Student: What surface of the target does the binder cover?

Tutor: The target is ThiS, a thiamine biosynthesis protein from Gammaproteobacteria. The binder, a nanobody, covers an exposed strand and the neighboring helix, mostly with its CDR3 loop. All structures and binding effects here are calculated, with none measured.

Student: The target sequence is: MSKLIINLNGDNVELNSNNLSDLLIAQAPKDRPFAVEINGIIVPSSDFDNFKLTNNDRIEIIAAVGGG

The starting nanobody is: QVQLQESGGGSVQAGGSLRLSCVASGSISSISVTDWYRQAPGKQRELVAGIDSGGGTYYGDFVKGRFTISRDNAKNTVYLQMDSLKPEDTAVYYCAAKTPISPFLSRIYWGHGTQVTVSS

Here is the predicted structure of the unmutated complex.
């Protein structure tokens, strides 16, 4: 099982997976739209299920404010 | 918040021994795992050893019985006894405390690192 050390929204975290989808299950809002930026590049939602993270990736999960 | 302070690094000849210490302070009851990692110049950090809250231990494959992790709960200290050191063990050694957020995700608190140098 992959263990990655990554930066999530400015925090050092360990993810016991290399799948972006597993990170999003744990941390993305369930009830509103959000965007994902990895190393400064927006990842389209169509890519979420297949995106493989690598060690030291910087991930920003950006939730819509006041939106559903 | 968890703060970690490493000590015990230094220079030794191949075949020698060192004992590293990692003292934890702050919200230490939330720590589920304390690990040692190492990072040589130009390489990624790699797991050396870890110990969970129940006392279970694990080691990276390269350790091959040469290192032993242990914990003294009274001192909030995790130790790494390193025996039969080889030049390839030369690295900065980091203590890491992990506090769970979810089944896949833990927050990591890092120490400052302590240099280990093994000369042939």
């Amino acid at each position: 099982m992959s263990k990655l050390i990554i930066n999530l929204n400015g925090d050092n975290v360990e993810l016991n997976s290399n799948n972006l989808s597993d990170l999003l299950i744990a941390q993305a809002p369930k009830d509103r739209p959000f965007a994902v930026e990895i190393n400064g590049i927006i990842v389209p939602s169509s890519d979420f299920d297949n995106f493989k993270l690598t060690n030291n990736d910087r991930i920003e999960i950006i939730a819509a404010v006041g939106g559903g | 918040q968890v703060q970690l302070q490493e000590s015990g690094g230094g220079s030794v000849q191949a075949g020698g021994s060192l004992r590293l210490s990692c003292v934890a302070s702050g919200s230490i009851s939330s720590i589920s795992v304390t690990d040692w990692y190492r990072q040589a110049p130009g390489k990624q950090r790699e797991l050396v050893a870890g110990i969970d809250s129940g006392g279970g231990t694990y080691y990276g494959d390269f350790v091959k019985g040469r290192f032993t992790i242990s914990r003294d709960n009274a001192k909030n200290t995790v130790y790494l006894q390193m025996d039969s050191l080889k030049p390839e063990d030369t690295a900065v050694y980091y203590c890491a405390a992990k506090t769970p957020i979810s089944p896949f995700l833990s927050r990591i608190y890092w120490g400052h690192g302590t240099q280990v140098t093994v000369s042939s």

How do they meet?

Tutor: Numbering each chain sequentially, without an antibody scheme, binder Phe104, Ser106 and Ile108 form backbone hydrogen bonds with target Asn16, Glu14 and Asn12, respectively. Binder Lys98 and Arg107 make salt bridges with target Glu14 and Asp11, while binder Leu105 sits between strand and helix.

Student: The first round is S102P, in CDR3. What happens?

Tutor: It comes out behind in the prediction. Ser102 grazes target Ala26, whereas proline makes no lasting contact, although binder Pro103 now meets Ala26. Consecutive prolines may restrict the loop. The starting design remains the current lead.

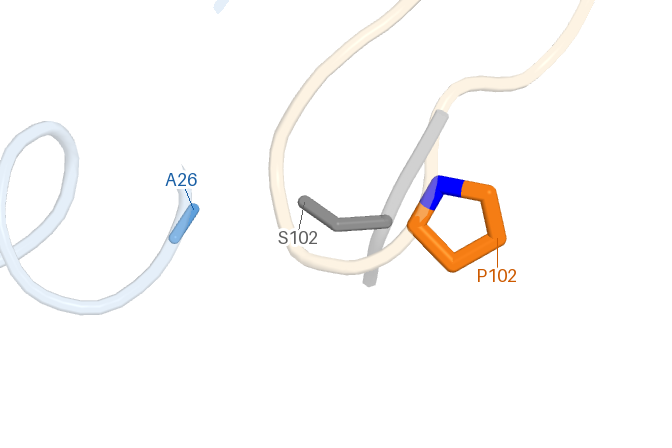
S102P near target Ala26, with the old side chain gray, the new one orange and target residues blue. The close-ups each come from a single predicted structure, whose polar contacts are dashed; the text follows the consensus of the predictions, so the two can differ.

Student: What about I108V, further along CDR3?

Tutor: It is predicted to strengthen binding and joins the current lead. Valine keeps the backbone bond to target Asn12 and the contacts with Asn12, Val13 and Glu14, giving up only Ile5. It may fit more comfortably while retaining the branching near the backbone that suits a strand.

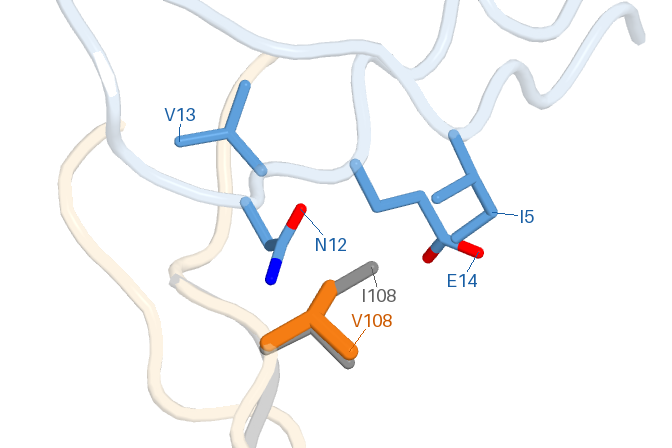
I108V with target Ile5, Asn12, Val13 and Glu14.

Student: And L105I?

Tutor: The calculation disfavors it. Leucine touches target Val13, Leu15, Leu23 and Gln27; isoleucine misses Leu23, and binder Phe104 loses target Asp22. Branching earlier probably shortens its reach into this mostly hydrophobic groove.

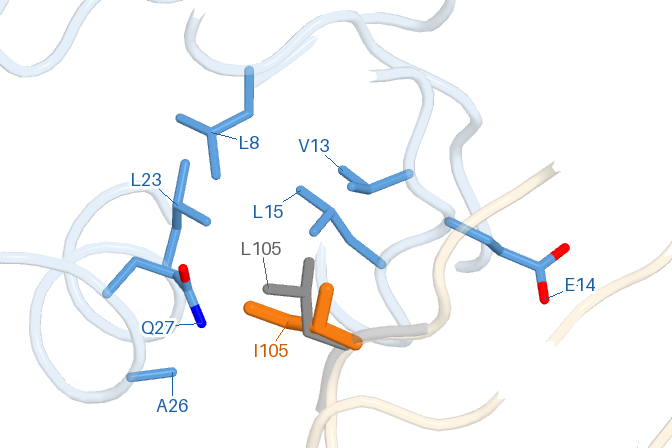
L105I with target Val13, Leu15, Leu23 and Gln27.

Student: How does V108L fare?

Tutor: It comes out far behind in the prediction. Leucine keeps the backbone bond to target Asn12 and reaches Ile5, but loses valine's contact with Glu14. Isoleucine touches both, so leucine's shape seems to matter beyond its size.

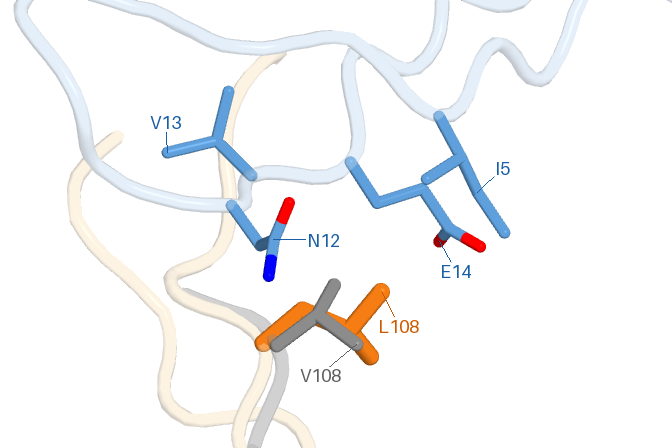
V108L with target Ile5, Asn12, Val13 and Glu14.

Student: What does V108F do?

Tutor: It is predicted to weaken binding greatly. The binder has no reliable placement, so new contacts cannot be described. An aromatic ring may be too bulky where valine lies against target Asn12, Val13 and Glu14.

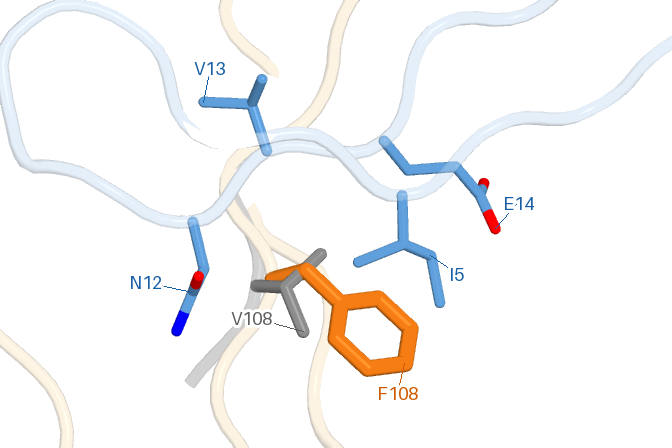
V108F with target Ile5, Asn12, Val13 and Glu14.

Student: What happens with L105Q?

Tutor: The calculation strongly disfavors it, and the binder's position becomes uncertain. Glutamine would put a polar amide where leucine meets target Val13, Leu15 and Leu23, which offer it no side-chain hydrogen bonds.

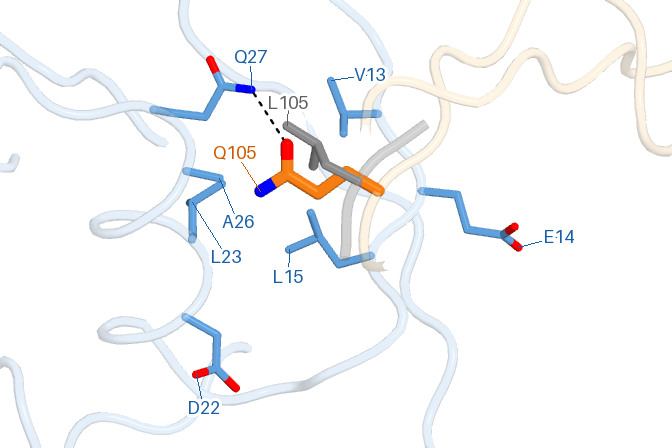
L105Q with target Val13, Leu15, Leu23 and Gln27.

Student: And L105R?

Tutor: Predicted binding is much weaker, again without a trustworthy arrangement of the chains. Replacing leucine with a long, charged side chain is probably costly in the target's groove, since a buried charge must give up its surrounding water.

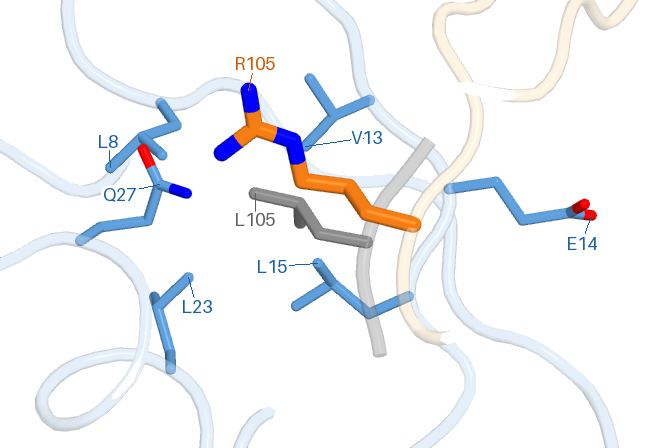
L105R with target Val13, Leu15, Leu23 and Gln27.

Student: How about I101R, also in CDR3?

Tutor: It comes out behind in the prediction. Isoleucine brushes target Val13 and Gln27, but arginine finds no stable partner, and binder Leu105 loses target Leu23. Ile101 may help support the loop's shape.

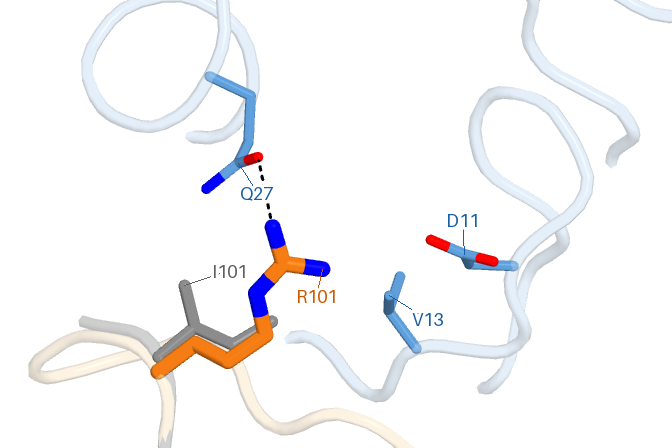
I101R with target Asp11, Val13 and Gln27.

Student: What is the result of R107Y?

Tutor: It is heavily disfavored by the calculation. Arginine forms a salt bridge with target Asp11, which neutral tyrosine cannot reproduce. No dependable complex emerges, so blaming the missing charge is an inference.

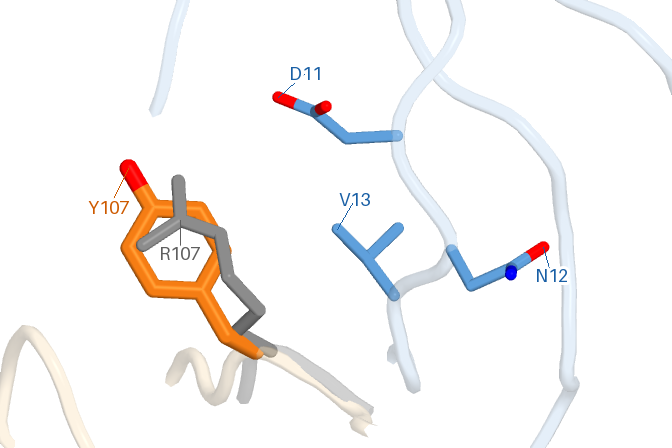
R107Y, laid onto the earlier design's pose, with target Asp11, Asn12 and Val13.

Student: Where does L105V land?

Tutor: Behind the current lead in the prediction. Valine retains target Val13 and Leu15 but loses Leu23 and Gln27 on the helix. Binder Pro103 gains a backbone hydrogen bond to target Asn16, apparently too little to offset the shorter reach.

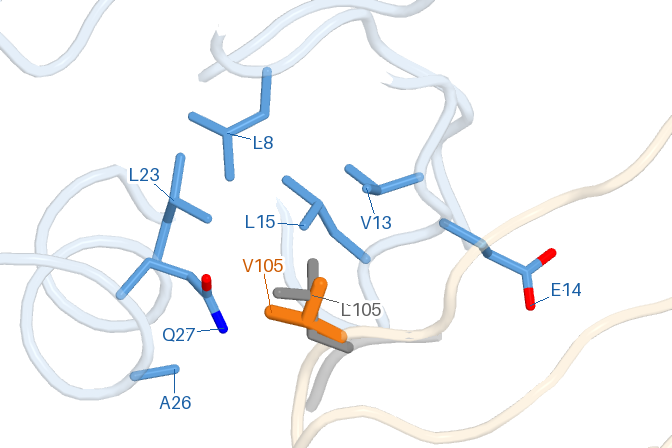
L105V with target Val13, Leu15, Leu23 and Gln27.

Student: What about S102G?

Tutor: Predicted binding is essentially unchanged, and serine stays. Glycine gives up the faint contact with target Ala26, suggesting that serine's side chain contributes little there.

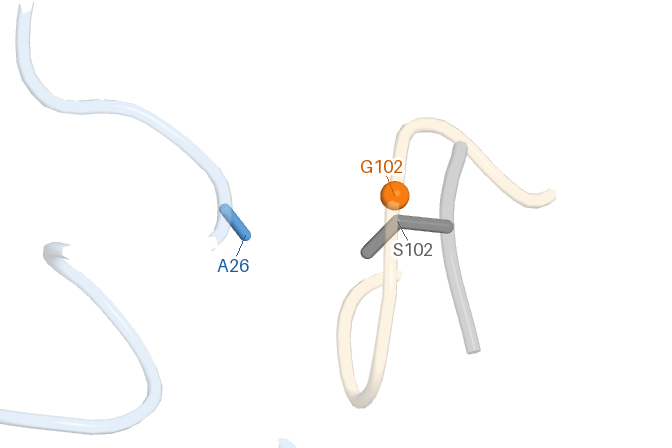
S102G near target Ala26.

Student: How does R107N do?

Tutor: It is predicted to weaken binding sharply. The salt bridge to target Asp11 disappears, and asparagine only skims Asn12 and Val13. With both neutral replacements faring poorly, a long, positive side chain looks important here.

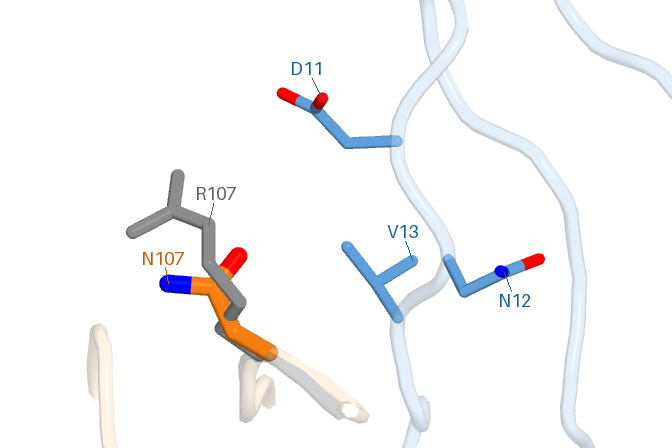
R107N with target Asp11, Asn12 and Val13.

Student: And F104E?

Tutor: It comes out about level in the prediction and is not kept. Glutamate preserves the backbone bond to target Asn16 but loses phenylalanine's contact with Asp22. The ring therefore seems dispensable.

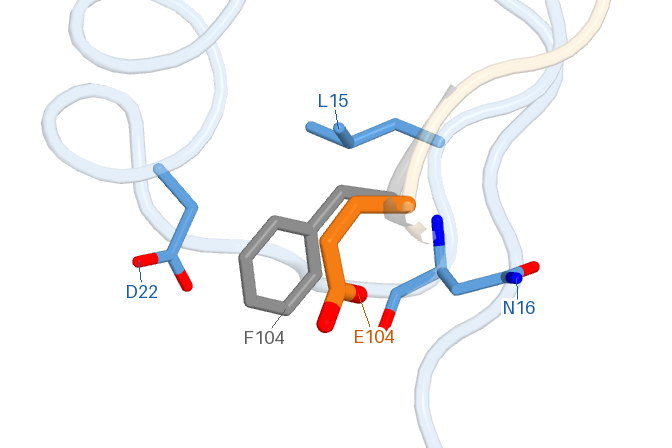
F104E with target Leu15, Asn16 and Asp22.

Student: What does S102I bring?

Tutor: A large drop in predicted binding. Isoleucine rests against target Ala26 more fully than serine does, so the contacts do not explain it. A bulky, branched residue may strain this part of the loop.

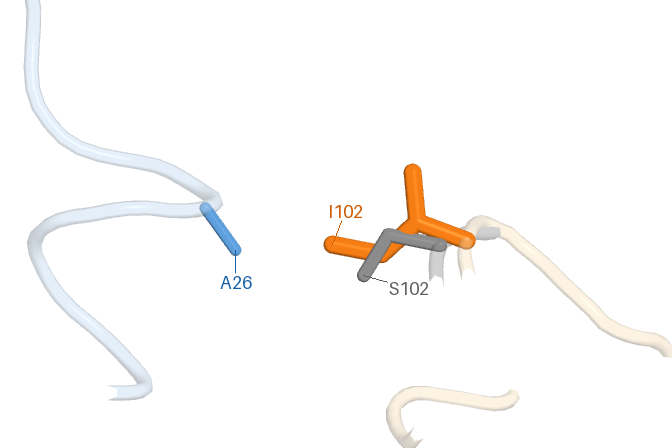
S102I near target Ala26.

Student: What happens with S106K?

Tutor: The calculation favors it, and the current lead now carries it along with I108V. Both serine and lysine make the backbone bond to target Glu14, and no new contact accounts for the gain. Added positive charge may complement this acidic surface, though no new salt bridge appears.

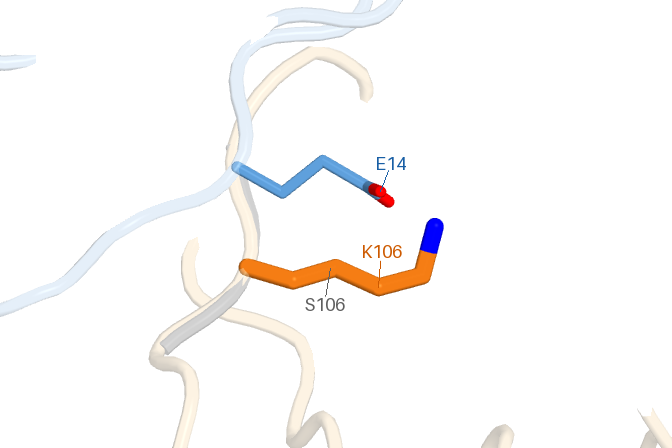
S106K beside target Glu14.

Student: How about I101T?

Tutor: It falls far behind in the prediction. Threonine still grazes target Gln27 but loses Val13. Elsewhere, binder Trp110 gains target Ile5, and binder Asp35 no longer sits near the like-charged target Glu14. Those shifts sound helpful and leave the drop unexplained, but as with arginine, the loop may miss hydrophobic support.

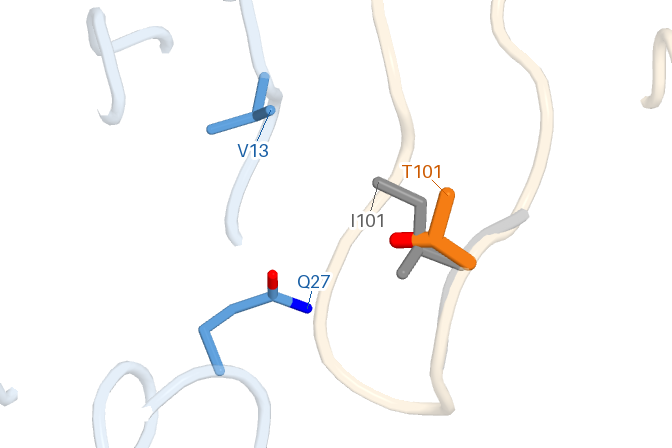
I101T with target Val13 and Gln27.

Student: And K98I, near the base of CDR3?

Tutor: It is strongly disfavored by the calculation. Lysine lies against target Glu14 and pairs with its charge; isoleucine hardly reaches it. Binder Leu105 also loses target Leu23. Binder Asp35 gains a salt bridge and Tyr58 a hydrogen bond, both to target Lys3, and binder Lys106 leans on Glu14, but these apparently cannot replace what is lost.

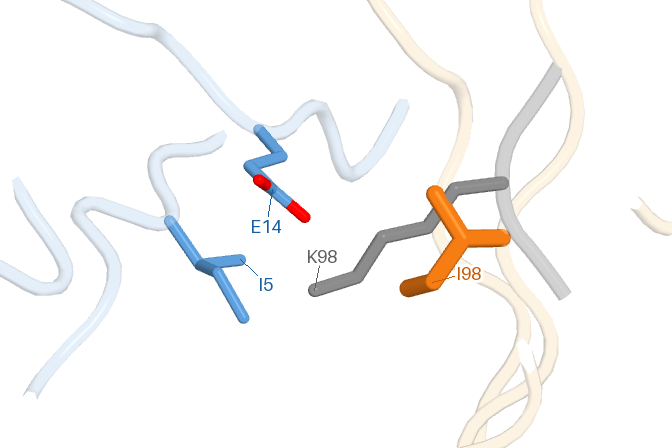
K98I with target Ile5 and Glu14.

Student: What does F104I do?

Tutor: It comes out ahead in the prediction and joins the current lead. By this round, phenylalanine's only steady contact is the backbone bond to target Asn16. Isoleucine keeps that and nestles against Leu15, Asp22 and Ala26, suggesting that a compact hydrophobic side chain fits beside the helix better than a ring.

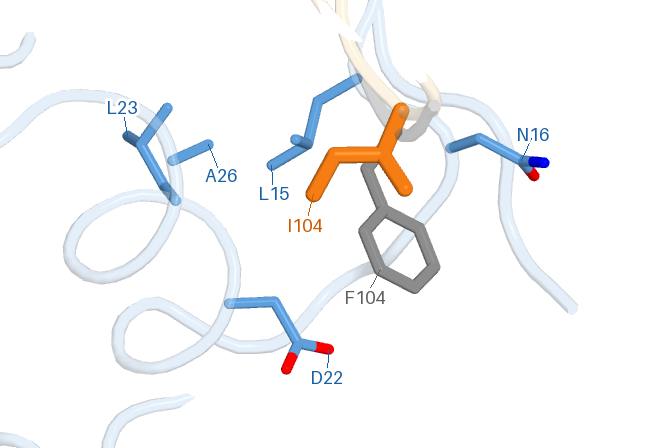
F104I with target Leu15, Asn16, Asp22 and Ala26.

Student: How does S102P fare on this background?

Tutor: Here it is predicted to weaken binding greatly. A light touch on target Ala26 becomes one on Gln27. Binder Pro103 gains Ala26, and the framework's Tyr37 and Trp110 gain target Ile5. The added contacts do not explain the loss; proline may again constrain the loop. Serine stays.

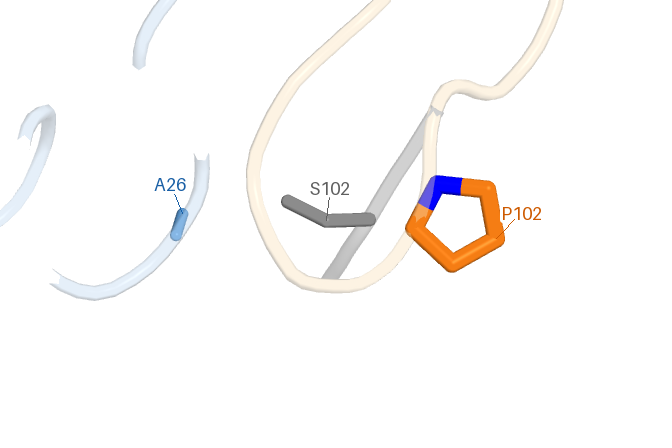
S102P near target Ala26.

Student: Which design is best overall?

Tutor: The one combining I108V, S106K and F104I. It comes out far ahead of the start in the prediction, with a confidently modelled interface. Its sequence is: QVQLQESGGGSVQAGGSLRLSCVASGSISSISVTDWYRQAPGKQRELVAGIDSGGGTYYGDFVKGRFTISRDNAKNTVYLQMDSLKPEDTAVYYCAAKTPISPILKRVYWGHGTQVTVSS

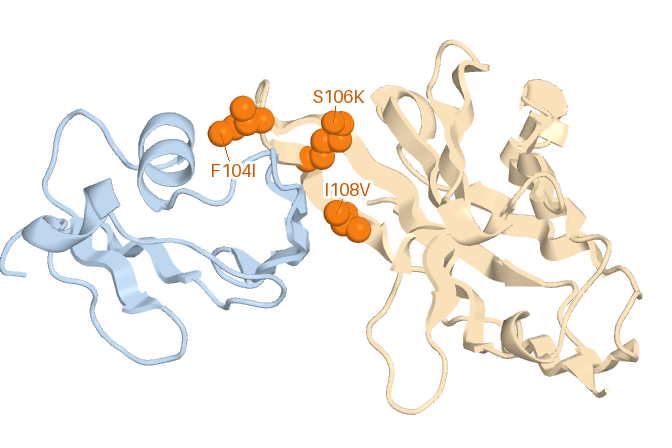
The final complex, with the target pale blue, the binder pale orange and side chains that differ from the start as orange spheres.

Student: So what does this target want from a binder?

Tutor: The predictions favor a CDR3 that runs along the target's strand, with backbone bonds from binder positions 104, 106 and 108 to target Asn16, Glu14 and Asn12. They favor Leu105 reaching across the groove to target Leu23, Ile104 against the helix, and a small, branched Val108 on the strand. Positive charge suits the acidic residues: binder Lys98 pairs with target Glu14, Arg107 pairs with Asp11, and lysine is preferred to serine at 106. Behind these, the calculation favors a hydrophobic Ile101 and a small serine or glycine at 102.

It disfavors removing either salt bridge, putting polar, charged or shorter-reaching residues at 105, placing leucine or phenylalanine at 108, making 101 polar or charged, and using proline or isoleucine at 102, even when such mutations add contacts.